# Mutations in a minibinder against a NUMOD4 domain-containing protein

A proline, flanked by isoleucines and asparagines in a surface loop, marks the site examined here on a NUMOD4 domain-containing protein from Bacillota. The starting design, an 87-residue minibinder with three helices, covers this loop and reaches a nearby arginine-bearing helix. All structures and binding outcomes are computed predictions, not measurements.

Target sequence: MIEIWRNIKDYEGLYQVSNCGRVKRLSNNRQMKEKILRSVKHGRGYLKIGLHKNGSQKDYFIHRLVAQAFIINPINLPEVNHRDENKHNNNISNLEWCSSKYNANYGTRNERCHLYKDKNIILASY

Starting binder sequence: MSEEEKHRENYEFFDIEELKKGADYAFDVIKELKKEIKEVKEKIKKASGKEKEKLEKELKALKEELEEVKANYKILLDVLKEKKEEQ

Backbone model:
Amino acid sequence: MIEIWRNIKDYEGLYQVSNCGRVKRLSNNRQMKEKILRSVKHGRGYLKIGLHKNGSQKDYFIHRLVAQAFIINPINLPEVNHRDENKHNNNISNLEWCSSKYNANYGTRNERCHLYKDKNIILASY
Amino acid sequence: MSEEEKHRENYEFFDIEELKKGADYAFDVIKELKKEIKEVKEKIKKASGKEKEKLEKELKALKEELEEVKANYKILLDVLKEKKEEQ
């Protein structure tokens, strides 16, 4: 799989995220060199990263940054699932948008989430 | 920034083929939601008491979800049209 980089929303020109789950800080030519950033293990085993803009920092889950950049979410599903249950594996092939209700409840929402796991595999192969 | 503007901005990062597949998926979800709404309406006709109240709450939630997906589908189609005009 060829590594592809896309801008992170609201951080254009500052940071990019790859389809392999890496985040880089872009160079500003005079003061900072381009650098692959190190993630931090945070809450329930997910990987997080701090992004700086305008003198402040916000933390982001890497799996969400990857999915937002590379996997279209046509019905605004709220969560990003790791198919292999390895929260450190943030390759797009391992990520899918899903509902929080997928595993817990009877109902048509669980069926739609199941459908979108299959279709998200197709979208992720883009 | 409004939710519509945030959704539109998110879709502008995707290419025409990705947008087309996303629109197809949203359309399929709209069709499934309409089918589910019809099915729940039929169950309401046969239900009474607390079961009917539960089904009526489910119906309201399904209708709200349908309207949200329809609004998002329109945004996807608008972005797709704009991208095709830029070719």
């Amino acid at each position: 799989m060829i590594e592809i980089w896309r801008n992170i929303k609201d951080y254009e020109g500052l940071y990019q995220v790859s389809n392999c789950g890496r985040v880089k800080r872009l160079s500003n030519n005079r003061q900072m060199k381009e650098k692959i950033l190190r993630s931090v293990k945070h809450g329930r085993g997910y990987l997080k990263i701090g992004l700086h803009k305008n003198g402040s920092q916000k933390d982001y889950f890497i799996h969400r940054l990857v999915a937002q950049a590379f996997i279209i979410n046509p019905i605004n599903l709220p969560e990003v699932n790791h198919r292999d249950e390895n929260k450190h594996n943030n390759n797009i092939s391992n990520l899918e948008w899903c509902s929080s209700k997928y595993n817990a409840n009877y109902g048509t929402r669980n069926e739609r989430c199941h459908l979108y796991k299959d279709k998200n595999i197709i979208l992720a192969s883009y | 920034m409004s939710e519509e503007e945030k959704h539109r901005e998110n879709y502008e990062f995707f290419d025409i083929e990705e947008l087309k597949k996303g629109a197809d998926y949203a359309f399929d979800v709209i069709k499934e939601l309409k089918k589910e709404i019809k099915e729940v309406k039929e169950k309401i006709k046969k239900a009474s008491g607390k079961e009917k109240e539960k089904l009526e709450k489910e119906l309201k939630a399904l209708k709200e979800e349908l309207e949200e997906v329809k609004a998002n589908y329109k945004i996807l189609l608008d972005v797709l049209k704009e991208k095709k005009e830029e070719q």

Each variant carries one binder mutation and is compared with its parent, the best design up to that point.

## F13I

The predicted outcome of F13I is improved engagement of the target. In the loop after the binder's first helix, Phe13 only grazes target Arg6, whereas Ile13 rests against target Ala69. The compact, branched side chain probably fits this small nonpolar surface better than the ring does. This variant becomes the parent.

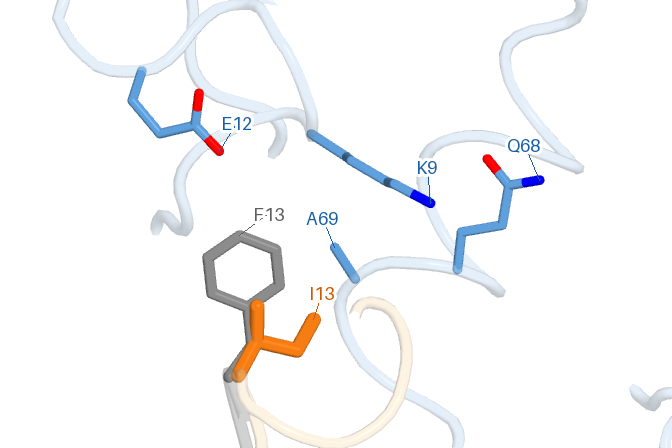
F13I near target Lys9, Gln68 and Ala69, with the old side chain gray, the new one orange and target residues blue. Only one of the repeated predictions is pictured each time, with dashes for its possible hydrogen bonds; the text goes by what most predictions agree on, which may be fewer bonds.

## Y11D

Y11D seems to hurt predicted binding severely. Tyr11, in the first helix, lies against target Ile72, Asn73 and Pro74 and hydrogen-bonds to the Asn73 backbone. With aspartate, the binder cannot be placed reliably. A short, charged side chain presumably cannot cover this largely nonpolar patch and is costly to bury. Tyr11 stays.

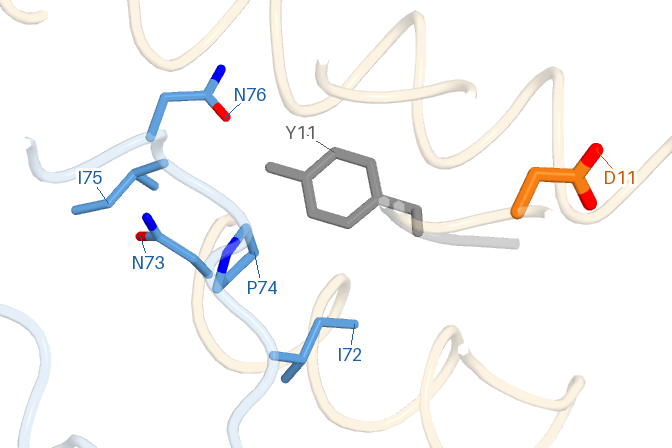
Y11D beside target residues Ile72 through Asn76.

## F14I

The F14I variant is predicted to bind far less avidly than the parent. Phe14, in the binder's loop, spans target Ala69, Phe70, Ile71 and Ile72, and its replacement leaves no dependable model of the complex. Isoleucine is also hydrophobic, so the loss suggests a need for the ring's breadth and flat shape. The mutation is dropped.

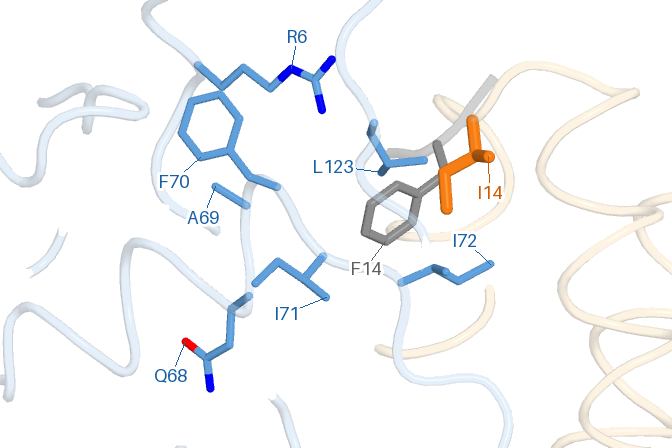
F14I with target Arg6, Ala69, Phe70, Ile71 and Ile72.

## E32L

After E32L, predicted affinity is about the same. Glu32, in the second helix, only brushes target Arg112 and Tyr116, and leucine finds no lasting partner. Elsewhere, binder Ile13 gains contact with target Arg6, while binder Tyr11 and Tyr25 lose packing against target Asn73 and Leu123, respectively. The parent is retained.

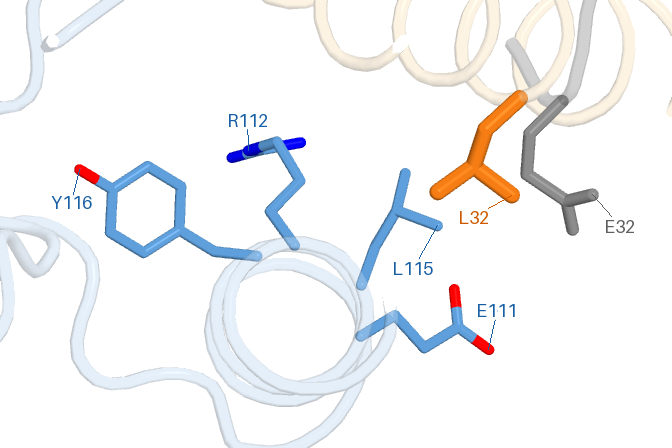
E32L near target Arg112, Leu115 and Tyr116.

## E32V

E32V leaves modelled engagement essentially unchanged. Valine sits against target Arg112, which the glutamate hardly reaches, and binder Tyr25 gains a hydrogen bond to the backbone of target Tyr116. These additions bring no evident benefit. Since glutamate, leucine and valine fare alike, position 32 appears peripheral, and Glu32 stays.

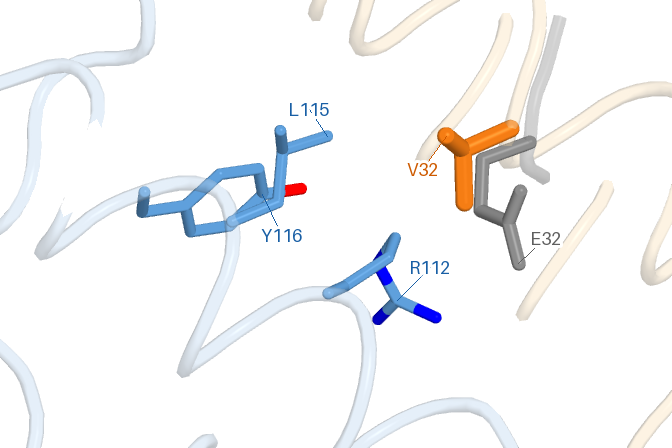
E32V near target Arg112, Leu115 and Tyr116.

## L76Y

L76Y appears very damaging to predicted binding. Leu76, in the binder's third helix, leans on target Pro74. Tyrosine keeps that contact, reaches target Ile72 and hydrogen-bonds to the backbone of target Asn73, but the binder shifts.

Binder Arg8 and Glu9 find new partners, while the hydrogen bonds from binder His7 to target Asn76 and from binder Asn10 to target Lys9 disappear. Binder Tyr11 also loses target Ile72. The larger ring probably crowds the space used by Tyr11 and displaces the first helix. Leu76 is kept.

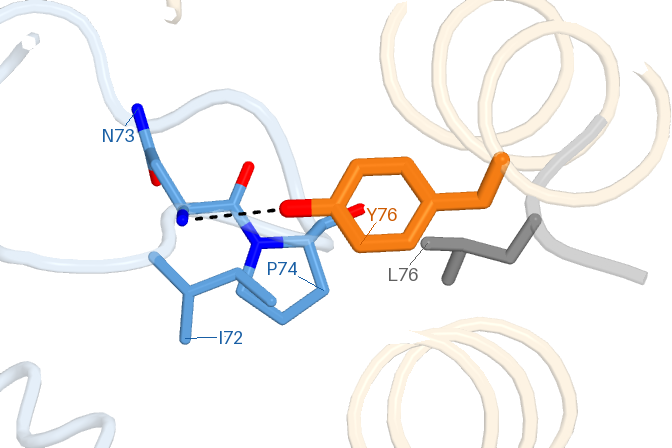
L76Y against target Ile72, Asn73 and Pro74.

## E18Q

The E18Q variant is expected to bind about as well as the parent. Glu18, in the second helix, forms a salt bridge with target Arg6, whereas glutamine hydrogen-bonds to the backbone of target Phe70. One polar interaction may compensate for the other, so the charge seems dispensable. The parent stands.

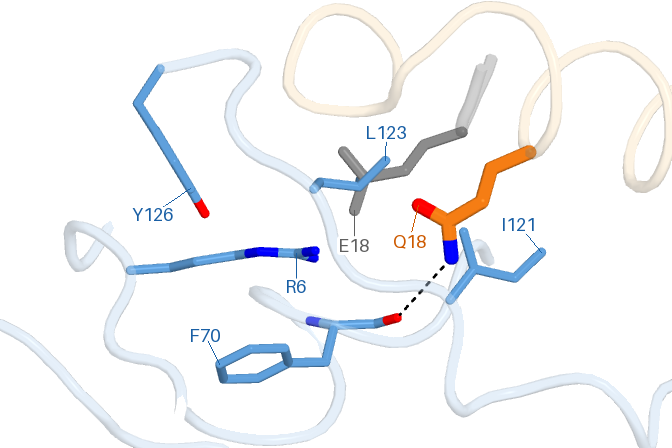
E18Q near target Arg6, Phe70, Leu123 and Tyr126.

## F14M

After F14M, predicted affinity is much lower. The phenylalanine's contacts with target Ala69 through Ile72 again give way to an uncertain binding arrangement. Methionine is long and flexible where isoleucine is short and branched, yet neither substitutes, which strengthens the inference that this surface needs a broad aromatic ring. Phe14 remains.

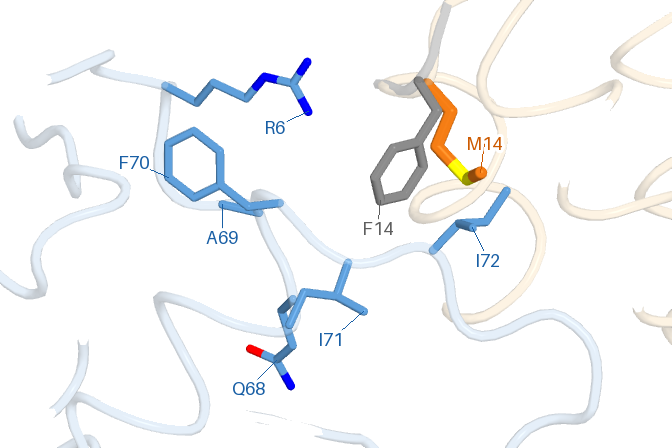
F14M, overlaid on the parent's pose, with target Arg6 and Gln68 through Ile72.

## Y11F

For Y11F, the computed outcome is better engagement. Removing the hydroxyl gives up the hydrogen bond and packing with target Asn73, but the ring still covers target Ile72 and Pro74. In the third helix, binder Glu65 gains a salt bridge to target Arg109.

Together with Y11D, this suggests that the nonpolar ring is what matters here, and that the hydrogen bond may not repay the cost of removing water from the hydroxyl. This variant, which also carries F13I, becomes the parent.

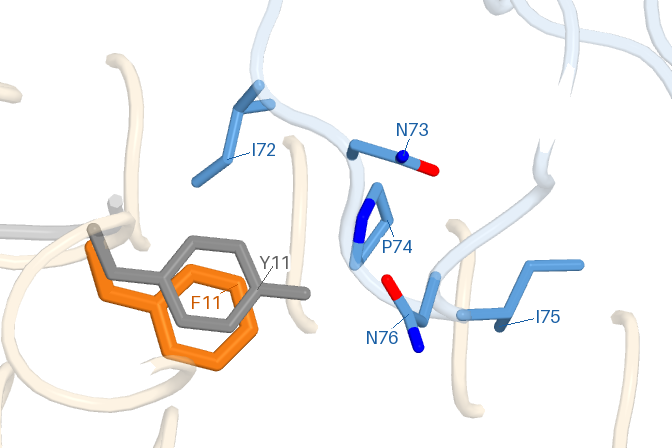
Y11F beside target residues Ile72 through Asn76.

## A26V

A26V seems to weaken predicted binding. Ala26, in the second helix, lightly contacts target Pro74 and Ile75, and valine presses against Pro74. However, binder Tyr25 loses its packing with target Tyr116, binder Glu36 its salt bridge to target Arg112, and binder Glu65 its packing with target Arg109. The added bulk may prop the binder away from the target helix. Ala26 is retained.

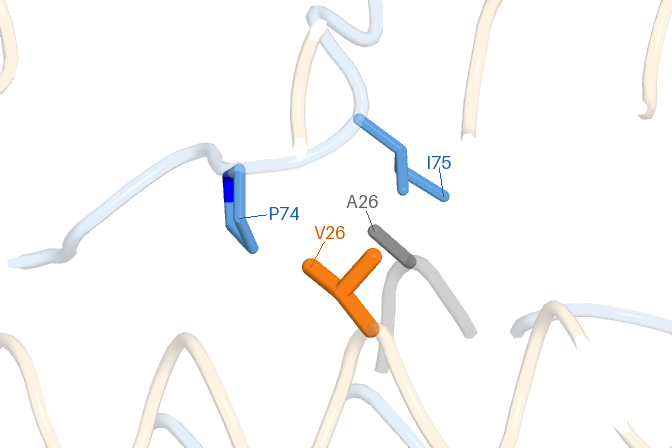
A26V facing target Pro74 and Ile75.

## E9K

The E9K variant is predicted to bind about as avidly as the parent. Binder Glu9, in the first helix, pairs with target Lys9, while the substituted lysine has no stable partner. Binder Glu65 also lets go of target Arg109. That a charge reversal is tolerated suggests an exposed ion pair of little net value. Glu9 stays.

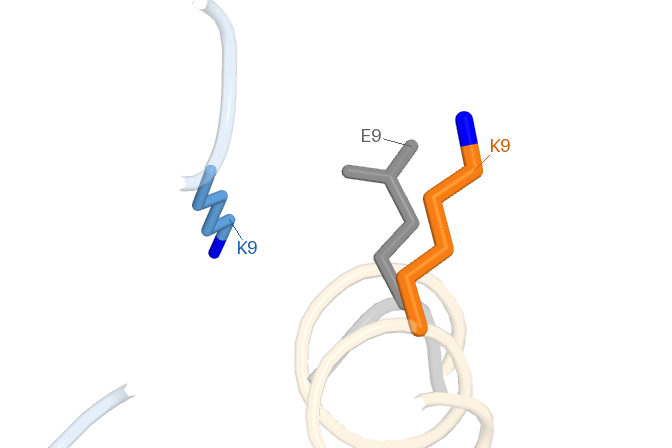
Binder mutation E9K beside target Lys9.

## K81A

After K81A, modelled affinity is effectively the same. Neither lysine nor alanine at this third-helix position maintains contact with the target, consistent with the neutral result. Binder Glu65 again releases target Arg109, with no obvious link to the mutation. The parent is unchanged.

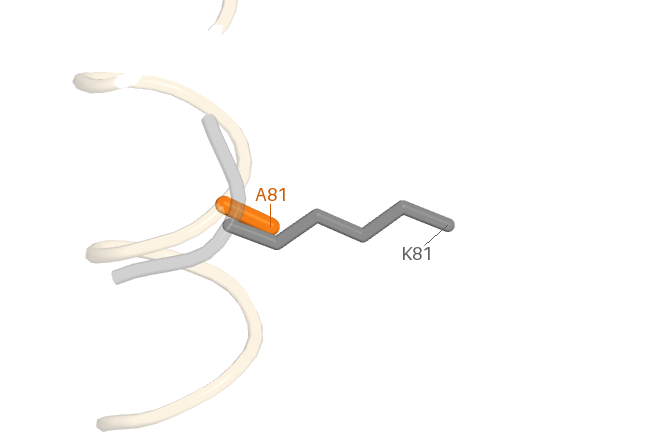
K81A, with no target residue close enough to be drawn.

## E36Q

The predicted outcome of E36Q is little change in engagement. Glutamine loses the salt bridge between Glu36, in the second helix, and target Arg112, and binder Glu65 loses its bridges to target Arg109 and Arg112. Binder Asp28 and Glu32 gain contacts with target Ile121 and Lys119, respectively. Either these compensate or the bridges contribute little. The mutation is not adopted.

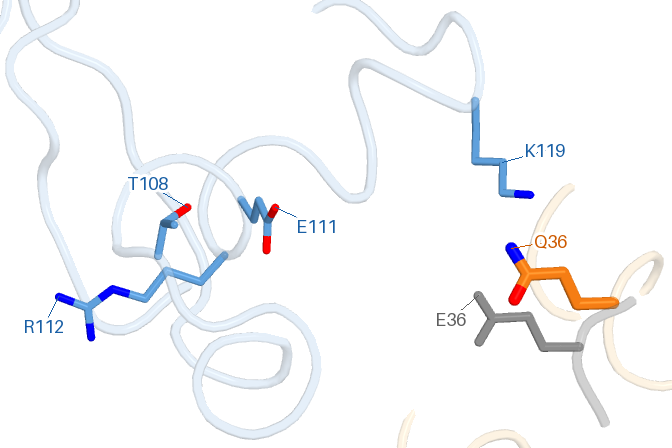
E36Q near target Thr108, Glu111, Arg112 and Lys119.

## L19N

L19N appears to impair predicted binding greatly. Leu19, in the second helix, has only marginal contact with target Ile72, yet asparagine leaves the binder without a trustworthy placement. Target contacts alone do not explain this. Leucine may support the binder's own hydrophobic core, which a polar side chain with low helix propensity could disrupt. Leu19 is kept.

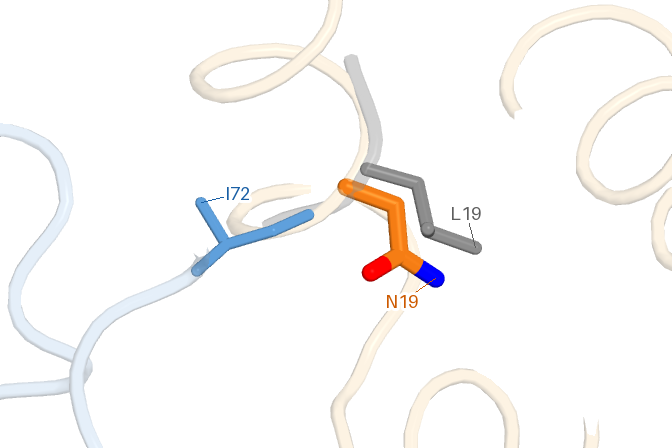
L19N, overlaid on the parent's pose, near target Ile72.

## E36P

The E36P variant is expected to bind much as the parent does. Proline removes the salt bridge to target Arg112 and makes no persistent contact. Binder Glu65 loses target Arg109, while binder Tyr25 gains a hydrogen bond to the backbone of target Tyr116. As with glutamine, the bridge appears dispensable, although proline generally destabilizes helices. Glu36 remains.

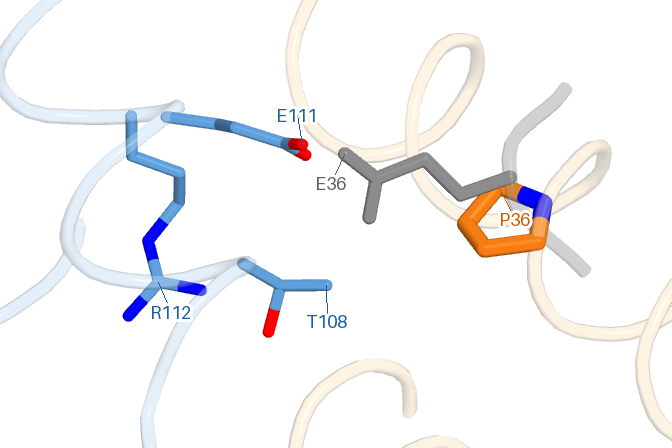
E36P near target Thr108, Glu111 and Arg112.

## E58I

After E58I, computed affinity is roughly unchanged. Glu58, in the third helix, has no regular target partner. Isoleucine reaches target Asn105, while binder Glu65 loses packing against target Arg109. A hydrophobic side chain meeting a polar residue at the rim probably offers little. The parent is retained.

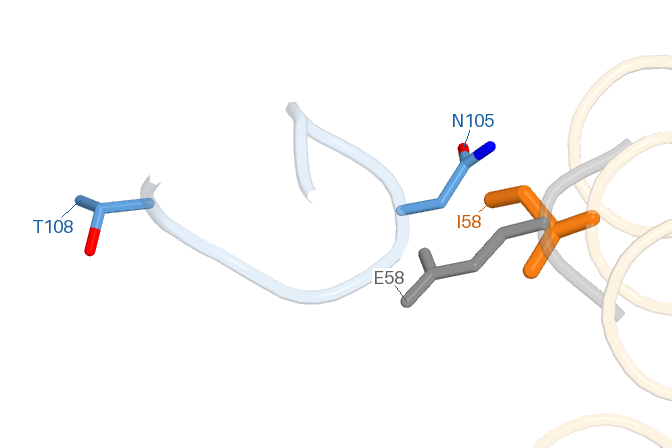
E58I near target Asn105 and Thr108.

## The resulting design

The best design carries Y11F and F13I. It is predicted to bind far better than the starting design, and its interface is modelled with confidence.

Final binder sequence: MSEEEKHRENFEIFDIEELKKGADYAFDVIKELKKEIKEVKEKIKKASGKEKEKLEKELKALKEELEEVKANYKILLDVLKEKKEEQ

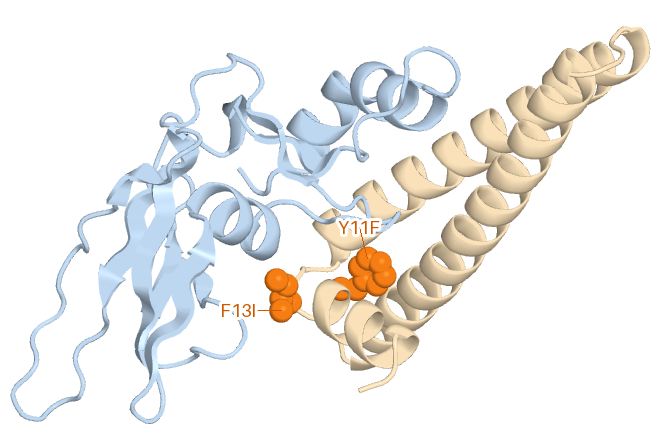
The final complex, with the target pale blue, the binder pale orange and side chains that differ from the start as orange spheres.

## What this target wants from a binder

The predictions favor closely fitted nonpolar coverage of the target from Ala69 to Pro74. On the binder, that means phenylalanine at 14 across target Ala69 through Ile72, phenylalanine at 11 over target Ile72 and Pro74, and isoleucine at 13 against target Ala69. Near target Pro74, they favor a small alanine at 26 and a leucine at 76, and position 19 prefers leucine despite its slight contact. Binder Tyr25, Val29 and Val69 extend the coverage to target Ile75, but are not tested by mutation.

Salt bridges from binder positions 9, 18 and 36 appear individually expendable, and the mutations at 32, 58 and 81 offer no predicted gain. The predictions disfavor a short, charged side chain at 11, non-aromatic replacements at 14, asparagine at 19, and extra bulk at 26 or 76, even when that bulk adds local contacts.